Mutations in a nanobody designed against RecX

The target is the regulatory protein RecX from Pasteurellaceae.

Target sequence: MGFLDGLGKLAGAAMNEIKEAGERSKVYKQEMLDKSDYELARIFKRDNSLSPIRAGAALQELKSRGYNQDEIKEMVRNA

Starting nanobody, numbered sequentially rather than by an antibody scheme: QVQLQESGGGLVQAGGSLRLSCAASGSTSIPNVMGWYRQAPGKLRELVAAIRVGGRTTYADSVKGRFTISRDNAKNTVYLQMNSLKAEDTAVYYCNATLGYGPSSQLYWGQGTQVTVSS

In silico complex, binder last:
Amino acid sequence: MGFLDGLGKLAGAAMNEIKEAGERSKVYKQEMLDKSDYELARIFKRDNSLSPIRAGAALQELKSRGYNQDEIKEMVRNA
Amino acid sequence: QVQLQESGGGLVQAGGSLRLSCAASGSTSIPNVMGWYRQAPGKLRELVAAIRVGGRTTYADSVKGRFTISRDNAKNTVYLQMNSLKAEDTAVYYCNATLGYGPSSQLYWGQGTQVTVSS
Repeated sequence: MGFLDGLGKLAGAAMNEIKEAGERSKVYKQEMLDKSDYELARIFKRDNSLSPIRAGAALQELKSRGYNQDEIKEMVRNA
Repeated sequence: QVQLQESGGGLVQAGGSLRLSCAASGSTSIPNVMGWYRQAPGKLRELVAAIRVGGRTTYADSVKGRFTISRDNAKNTVYLQMNSLKAEDTAVYYCNATLGYGPSSQLYWGQGTQVTVSS
């Protein structure tokens, strides 16, 4: 029975890691709602490689505001 | 200085309709984007719809085909026509607006209006 118990613990650990990543993403997405367009572009530009989840949340908010890819690229270039 | 005032919320039966309005006052500029977000009890605030000054719109998947966002730039007012309402649409609806460009860009929120859909 150790084999089946070990599979349950491994599946539980993977689920916890997915849940924790989802909670971080939710926190970042809520943070972005209070940011100006300029602040969002700066977050994406500065955090792209160091905090991809946070940078992704900033990008998602710009898209939610209705900016297209070309507009966002220009905003990021100017930030 | 800039203030956003939502109106039009209330209690409605499932399948019914409501029209929300949000007027921006105290600004000499036309907002780049005006939008509607909502927050249901125990949930996080989420996008419902947004509209650019040029008229381009964005909708959450959950409301596409049922909700229509529009704006009147002369009045700095955004509207949300909500049709085929479901219990899941029950939330406080918040208006927001973005003004300005580059480092001077700003974001403003309204105080919210309650929409309650009874089933």

All structures and binding changes described here are computational predictions, not experimental observations.

The first mutant has leucine in place of Val33 in CDR1 and asparagine in place of Thr58 in CDR2, which together weaken predicted binding. Val33 lies against target Arg65 and Tyr67, whereas leucine retains only Arg65. Asn58 trades threonine's packing on target Ser64 for a hydrogen bond to its backbone and contact with Gly66. Binder Ser105 and Trp109 also lose their hydrogen bonds to the target backbone, at Tyr38 and Leu33 respectively. Neither mutation can be blamed alone, and the starting sequence remains the working design.

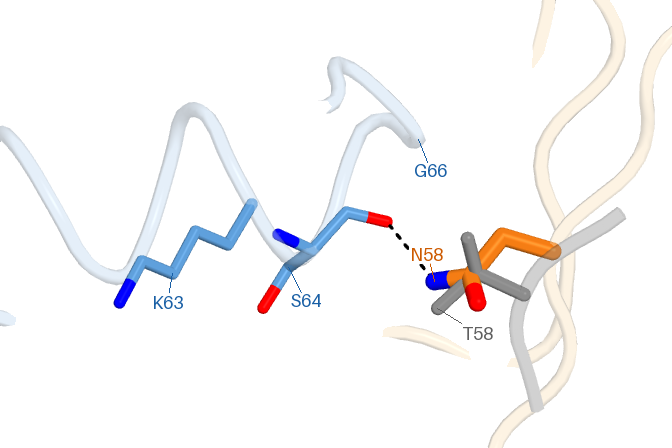
Asparagine (orange) in place of Thr58 (gray), with target Lys63, Ser64 and Gly66 in blue. These views use one predicted model apiece and draw its polar contacts as dashes; the text counts only contacts that most of the models share.

With isoleucine in place of Arg52 in CDR2, the modelled affinity is higher than that of the working design. Arginine rests on target Gly66 and Tyr67 and forms a salt bridge with Glu71. Isoleucine keeps only the Gly66 contact, while binder Arg56 gains one with target Asn68. Arg56 already pairs with Glu71 in the starting design, so a second positive charge nearby may add little. Ile52 is carried forward.

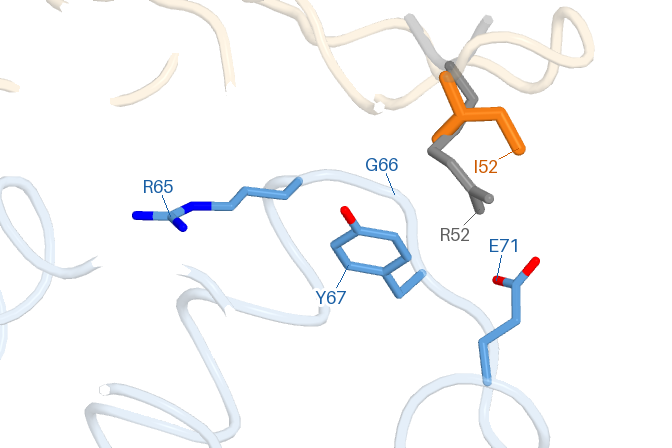
Isoleucine in place of Arg52, with target Arg65, Gly66, Tyr67 and Glu71.

For isoleucine in place of Val33, the prediction is a large loss in affinity. Both side chains meet target Arg65 and Tyr67, but their surroundings differ. Binder Ile52 leaves target Gly66, binder Thr98 leaves Arg65, and binder Leu107 shifts from target Lys35 to Arg65. One extra carbon on a rigid, branched side chain may be enough to unsettle the neighbouring packing. Val33 stays.

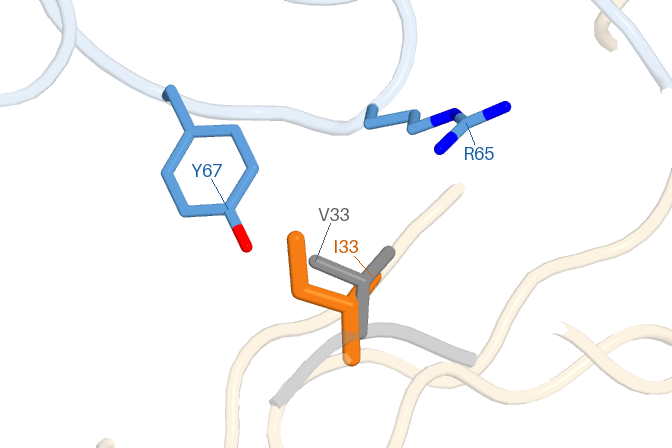
Isoleucine in place of Val33, with target Arg65 and Tyr67.

The binder with leucine in place of Asn32 in CDR1 is expected to bind less tightly than the working design. Asparagine only grazes target Asp37 and Tyr67, and leucine grazes just Tyr67. Binder Thr98 also loses its packing against target Asp37 and Arg65. A hydrophobic group at this polar edge apparently gains nothing and disturbs a neighbour, and the mutation is dropped.

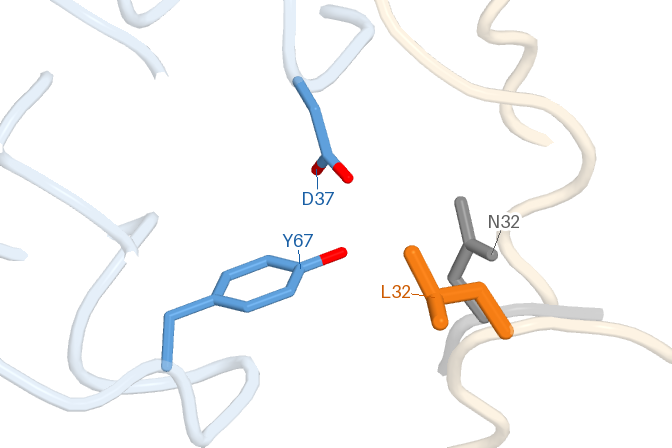
Leucine in place of Asn32, with target Asp37 and Tyr67.

Tryptophan in place of Ile52 greatly weakens predicted binding. The indole reaches target Tyr67 as well as Gly66, but binder Val33, Ala50 and Thr98 lose their respective contacts with target Tyr67, Arg65 and Asp37. The large ring seems to win its own contact at the expense of the surrounding fit. The working design keeps Ile52.

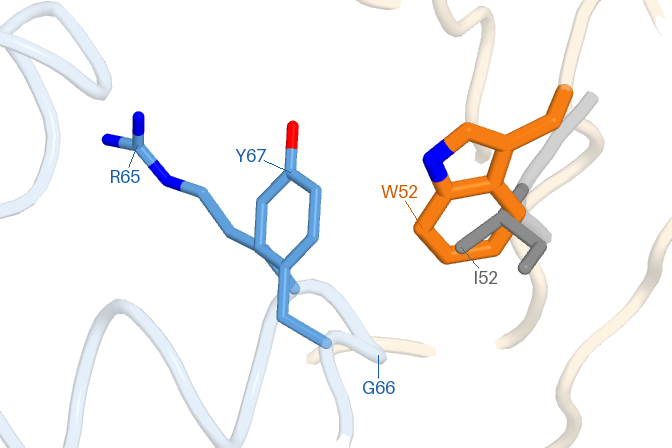
Tryptophan in place of Ile52, with target Arg65, Gly66 and Tyr67.

With glutamine in place of Val33 and valine in place of Ile52, the computed affinity is higher than that of the working design. Gln33 preserves the packing on target Arg65 and Tyr67, and Val52, although smaller than isoleucine, touches Tyr67 in addition to Gly66. Binder Leu107 takes over from Thr98 against Arg65. A flexible polar side chain and a compact hydrophobic one may share the space around Tyr67 well, though their contributions cannot be separated. Both enter the working design.

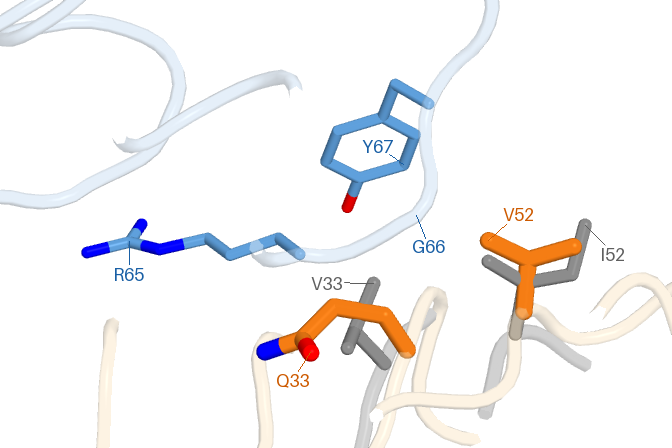
Valine in place of Ile52 and glutamine in place of Val33, with target Arg65, Gly66 and Tyr67.

For leucine in place of Tyr101 and phenylalanine in place of Leu107, both in CDR3, the likely result is a large drop in predicted affinity. Neither residue at position 101 contacts the target steadily. Leu107 lies against target Asp34 and Arg65, whereas phenylalanine holds only Arg65, and the backbone hydrogen bond from binder Arg45 to target Gln30 disappears. The flat ring may fit this site poorly, but it is not tested alone. Neither mutation is kept.

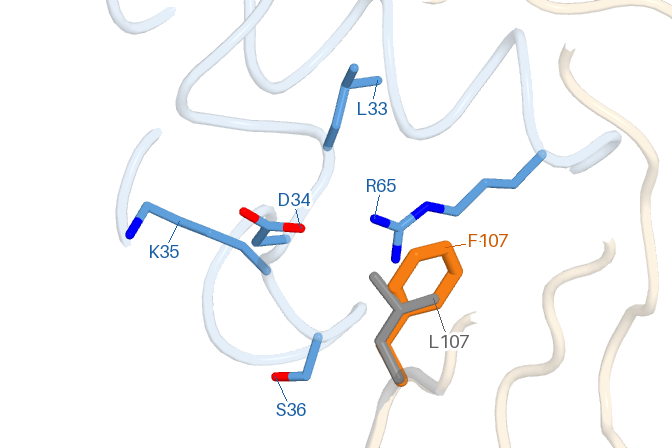
Phenylalanine in place of Leu107, with target Leu33 to Ser36 and Arg65.

A mutant with valine in place of Tyr101 is predicted to bind about as tightly as the working design. Neither side chain makes a lasting contact with the target, which suggests that the aromatic ring is dispensable. This also points toward position 107 as the source of the preceding loss, without proving it. Tyr101 is retained.

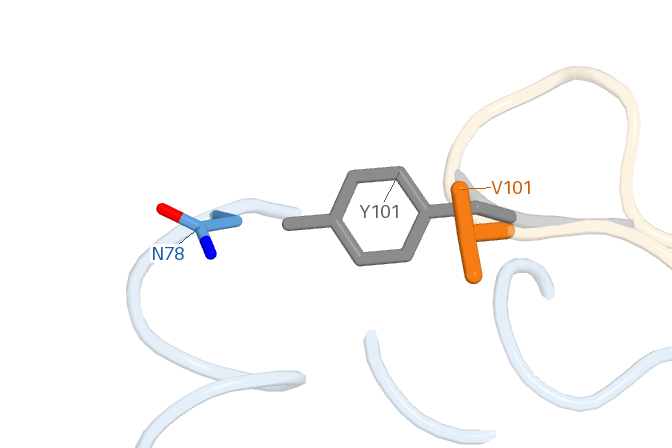
Valine in place of Tyr101, with target Asn78.

Lysine in place of Pro103 in CDR3, together with glutamine in place of Leu107, weakens modelled binding. Lysine lies on target Tyr38 as proline does. Glutamine keeps leucine's contacts with target Asp34 and Arg65 and adds a hydrogen bond to Arg65, while binder Trp109 loses its bond to the target Leu33 backbone. The new bond may not repay the loss of proline's rigidity or leucine's hydrophobic surface. The pair is discarded.

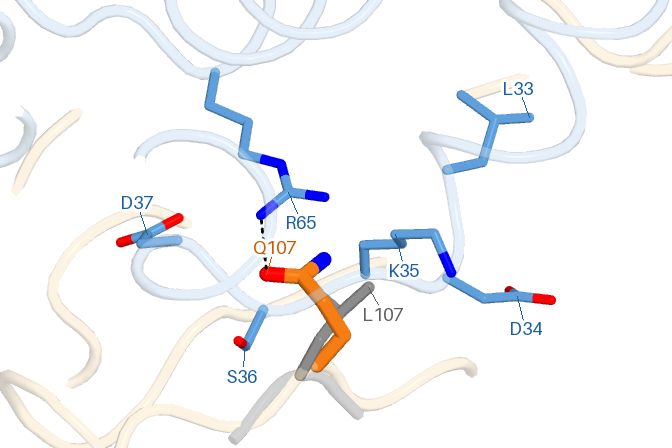
Glutamine in place of Leu107, with target Leu33 to Asp37 and Arg65.

With tyrosine in place of Val52, the predicted affinity falls below that of the working design. Tyrosine keeps target Tyr67 and reaches Glu71, with which it forms a hydrogen bond, but gives up Gly66. Binder Asn32 also gains contact with Tyr67. Taken with the arginine and tryptophan results, this suggests that compactness matters more here than reach. Val52 stays.

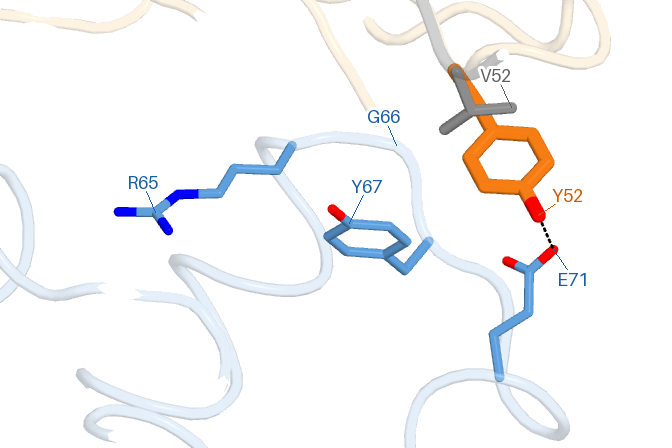
Tyrosine in place of Val52, with target Arg65, Gly66, Tyr67 and Glu71.

For glutamine in place of Asn32 and tyrosine in place of Leu107, the prediction is a loss in affinity. Position 32 remains peripheral, brushing target Tyr67 but no longer Asp37. Tyr107 adds target Lys35 and Ser36 to leucine's contacts and forms a hydrogen bond with Arg65, while binder Ser105 loses its bond to the target Tyr38 backbone. These mixed changes do not clearly explain the result, and neither mutation is adopted.

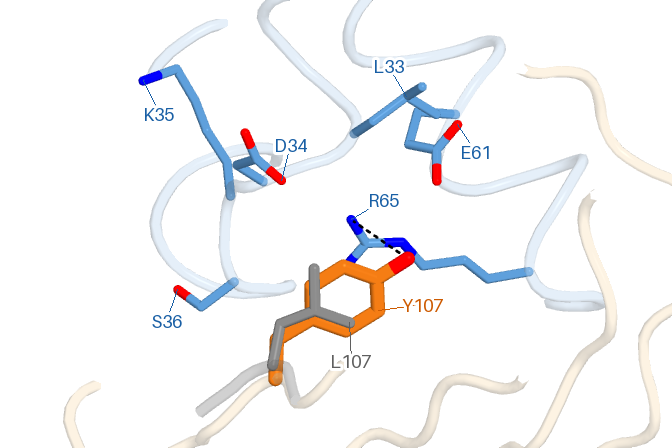
Tyrosine in place of Leu107, with target Leu33 to Ser36, Glu61 and Arg65.

The binder with tyrosine in place of Gln33 and glycine in place of Leu107 is expected to bind far less tightly than the working design. Tyr33 holds target Arg65 but loses Tyr67. Glycine, lacking a side chain, gives up the packing on target Asp34 and Arg65 and only skims Ser36. Binder Ser105 and Trp109 both lose their bonds to the target backbone. Weakening two patches at once may account for the size of the drop, and the working design is unchanged.

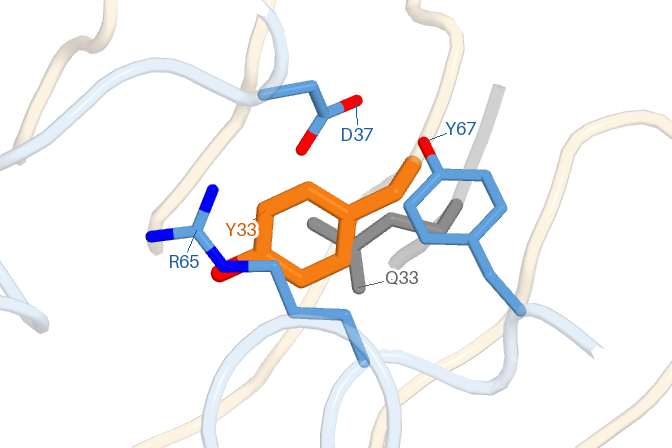
Tyrosine in place of Gln33, with target Asp37, Arg65 and Tyr67.

Serine in place of Leu107 weakens predicted binding. Leucine's packing on target Asp34 and Arg65 gives way to glancing contacts with Leu33 through Ser36 and with Arg65. Binder Thr58 gains contact with target Ser64 and binder Thr98 bonds to Asp37, but Trp109 loses its bond to the target backbone. Serine is probably too small and polar to fill the space, and Leu107 is kept.

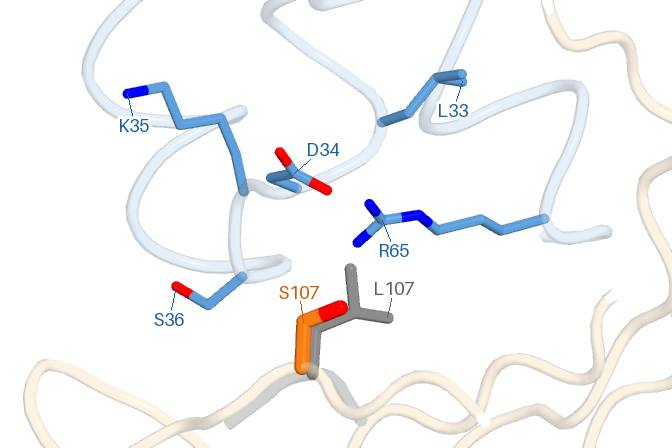
Serine in place of Leu107, with target Leu33 to Ser36 and Arg65.

With tyrosine in place of Thr58, the computed affinity is about the same as that of the working design. Threonine at this stage makes only marginal contact with target Lys63, Ser64 and Gly66, whereas tyrosine settles against Ser64. The added contact may be too peripheral to matter. Thr58 stays.

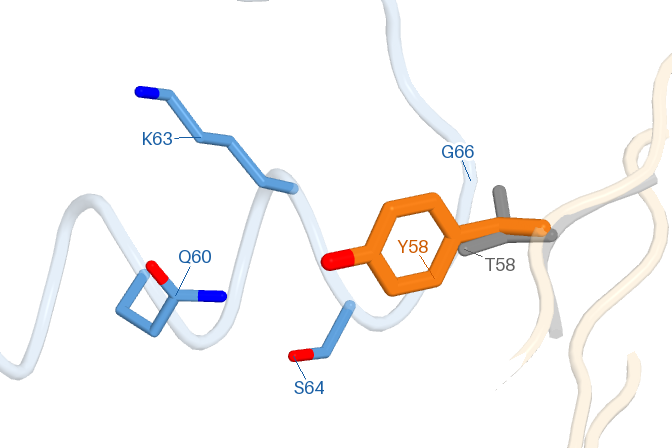
Tyrosine in place of Thr58, with target Gln60, Lys63, Ser64 and Gly66.

For tyrosine in place of Gln33 and histidine in place of Thr98 in CDR3, the expected result is a loss in affinity. Threonine simply rests on target Asp37, while histidine also touches Ser36 and forms hydrogen bonds with the Asp37 backbone and side chain. However, Tyr33 again loses target Tyr67, and binder Ser105 and Trp109 again lose their bonds to the target backbone. The recurrence casts suspicion on Tyr33, although no mutant isolates it. Both mutations are dropped.

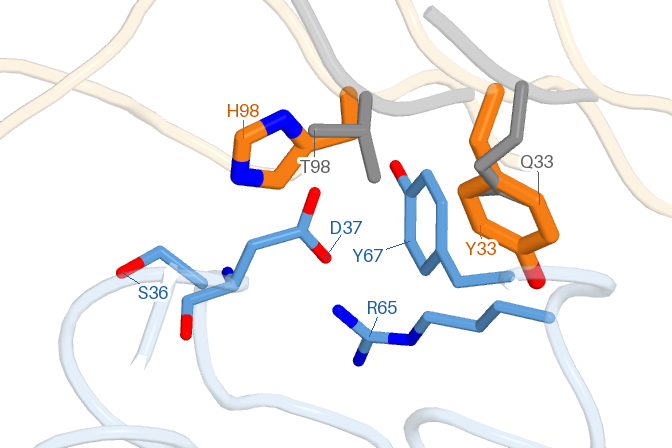
Histidine in place of Thr98 and tyrosine in place of Gln33, with target Ser36, Asp37, Arg65 and Tyr67.

A mutant with valine in place of Pro103 and tyrosine in place of Gln106 in CDR3 is predicted to bind about as tightly as the working design. Valine reproduces proline's contact with target Tyr38, and position 106 stays at the fringe of target Ser36 with either side chain. Another small hydrophobic residue appears adequate against the Tyr38 ring. Neither mutation is carried forward.

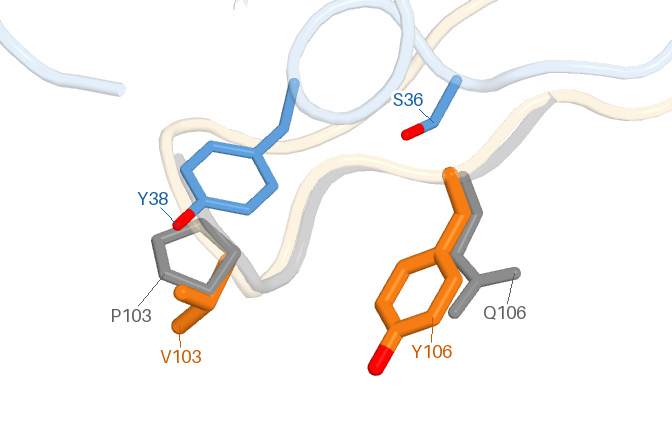
Valine in place of Pro103 and tyrosine in place of Gln106, with target Ser36 and Tyr38.

Serine in place of Gly102 in CDR3 leaves modelled binding essentially unchanged. Both residues only brush target Tyr38, but contacts shift along the loop. Binder Thr98 gains a hydrogen bond to target Asp37, and binder Tyr101 now lies against Asp37 and Tyr38. In exchange, binder Leu107 leaves target Arg65, and Ser105 and Trp109 lose their bonds to the target backbone. The gains and losses plausibly cancel, and Gly102 is retained.

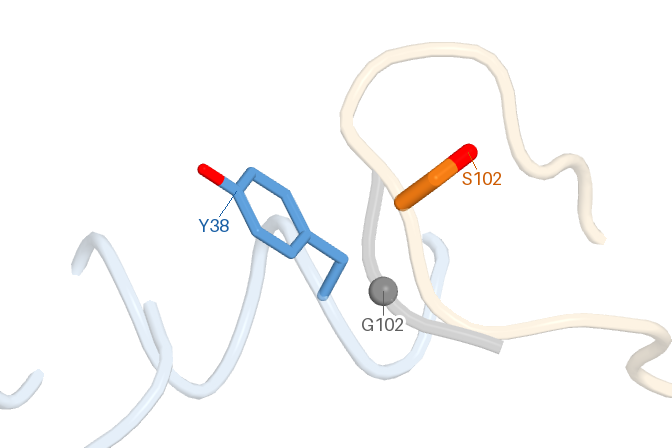
Serine in place of Gly102, with target Tyr38.

The best design overall has glutamine in place of Val33 and valine in place of Arg52. It is predicted to bind better than the starting nanobody, and its interface is modelled with confidence.

Final sequence: QVQLQESGGGLVQAGGSLRLSCAASGSTSIPNQMGWYRQAPGKLRELVAAIVVGGRTTYADSVKGRFTISRDNAKNTVYLQMNSLKAEDTAVYYCNATLGYGPSSQLYWGQGTQVTVSS

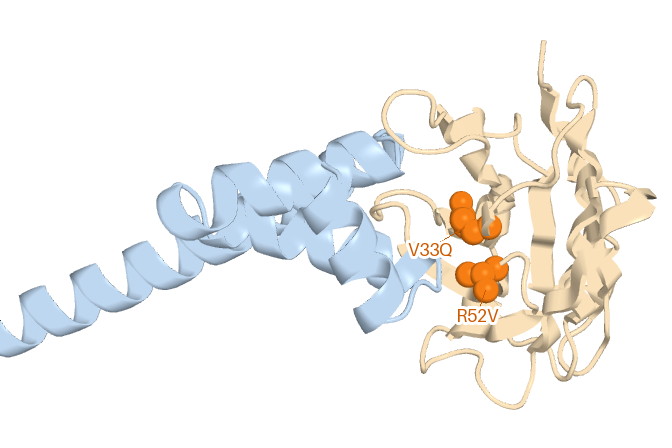
The final complex, with the target in pale blue, the binder in pale orange, and binder Gln33 and Val52 as orange spheres.

The predictions favor a close, uncrowded fit around target Arg65, Gly66 and Tyr67. Binder position 52 does best with a compact aliphatic residue, rather than arginine or an aromatic ring, leaving binder Arg56 to supply the salt bridge to target Glu71. At binder position 33, glutamine is favored in combination with Val52. Isoleucine there is strongly disfavored, and leucine and tyrosine, tested only alongside other mutations, both lose target Tyr67.

Along target residues 33 to 38, the predictions favor keeping binder Leu107, since every mutant that replaces it fares worse, although only serine is tested alone. They also favor keeping Asn32 and a small hydrophobic residue at position 103. Binder Thr98 packs against this stretch, and Ser105 and Trp109 form hydrogen bonds to its backbone that are often missing in weaker mutants, though also in a neutral one. The binder's Tyr37, Leu44, Arg45, Leu47 and Ala50 complete the interface and remain untested. Changes at binder positions 58, 101, 102 and 106 offer no predicted gain, and extra bulk or a new hydrogen bond is not in itself a sign of tighter predicted binding.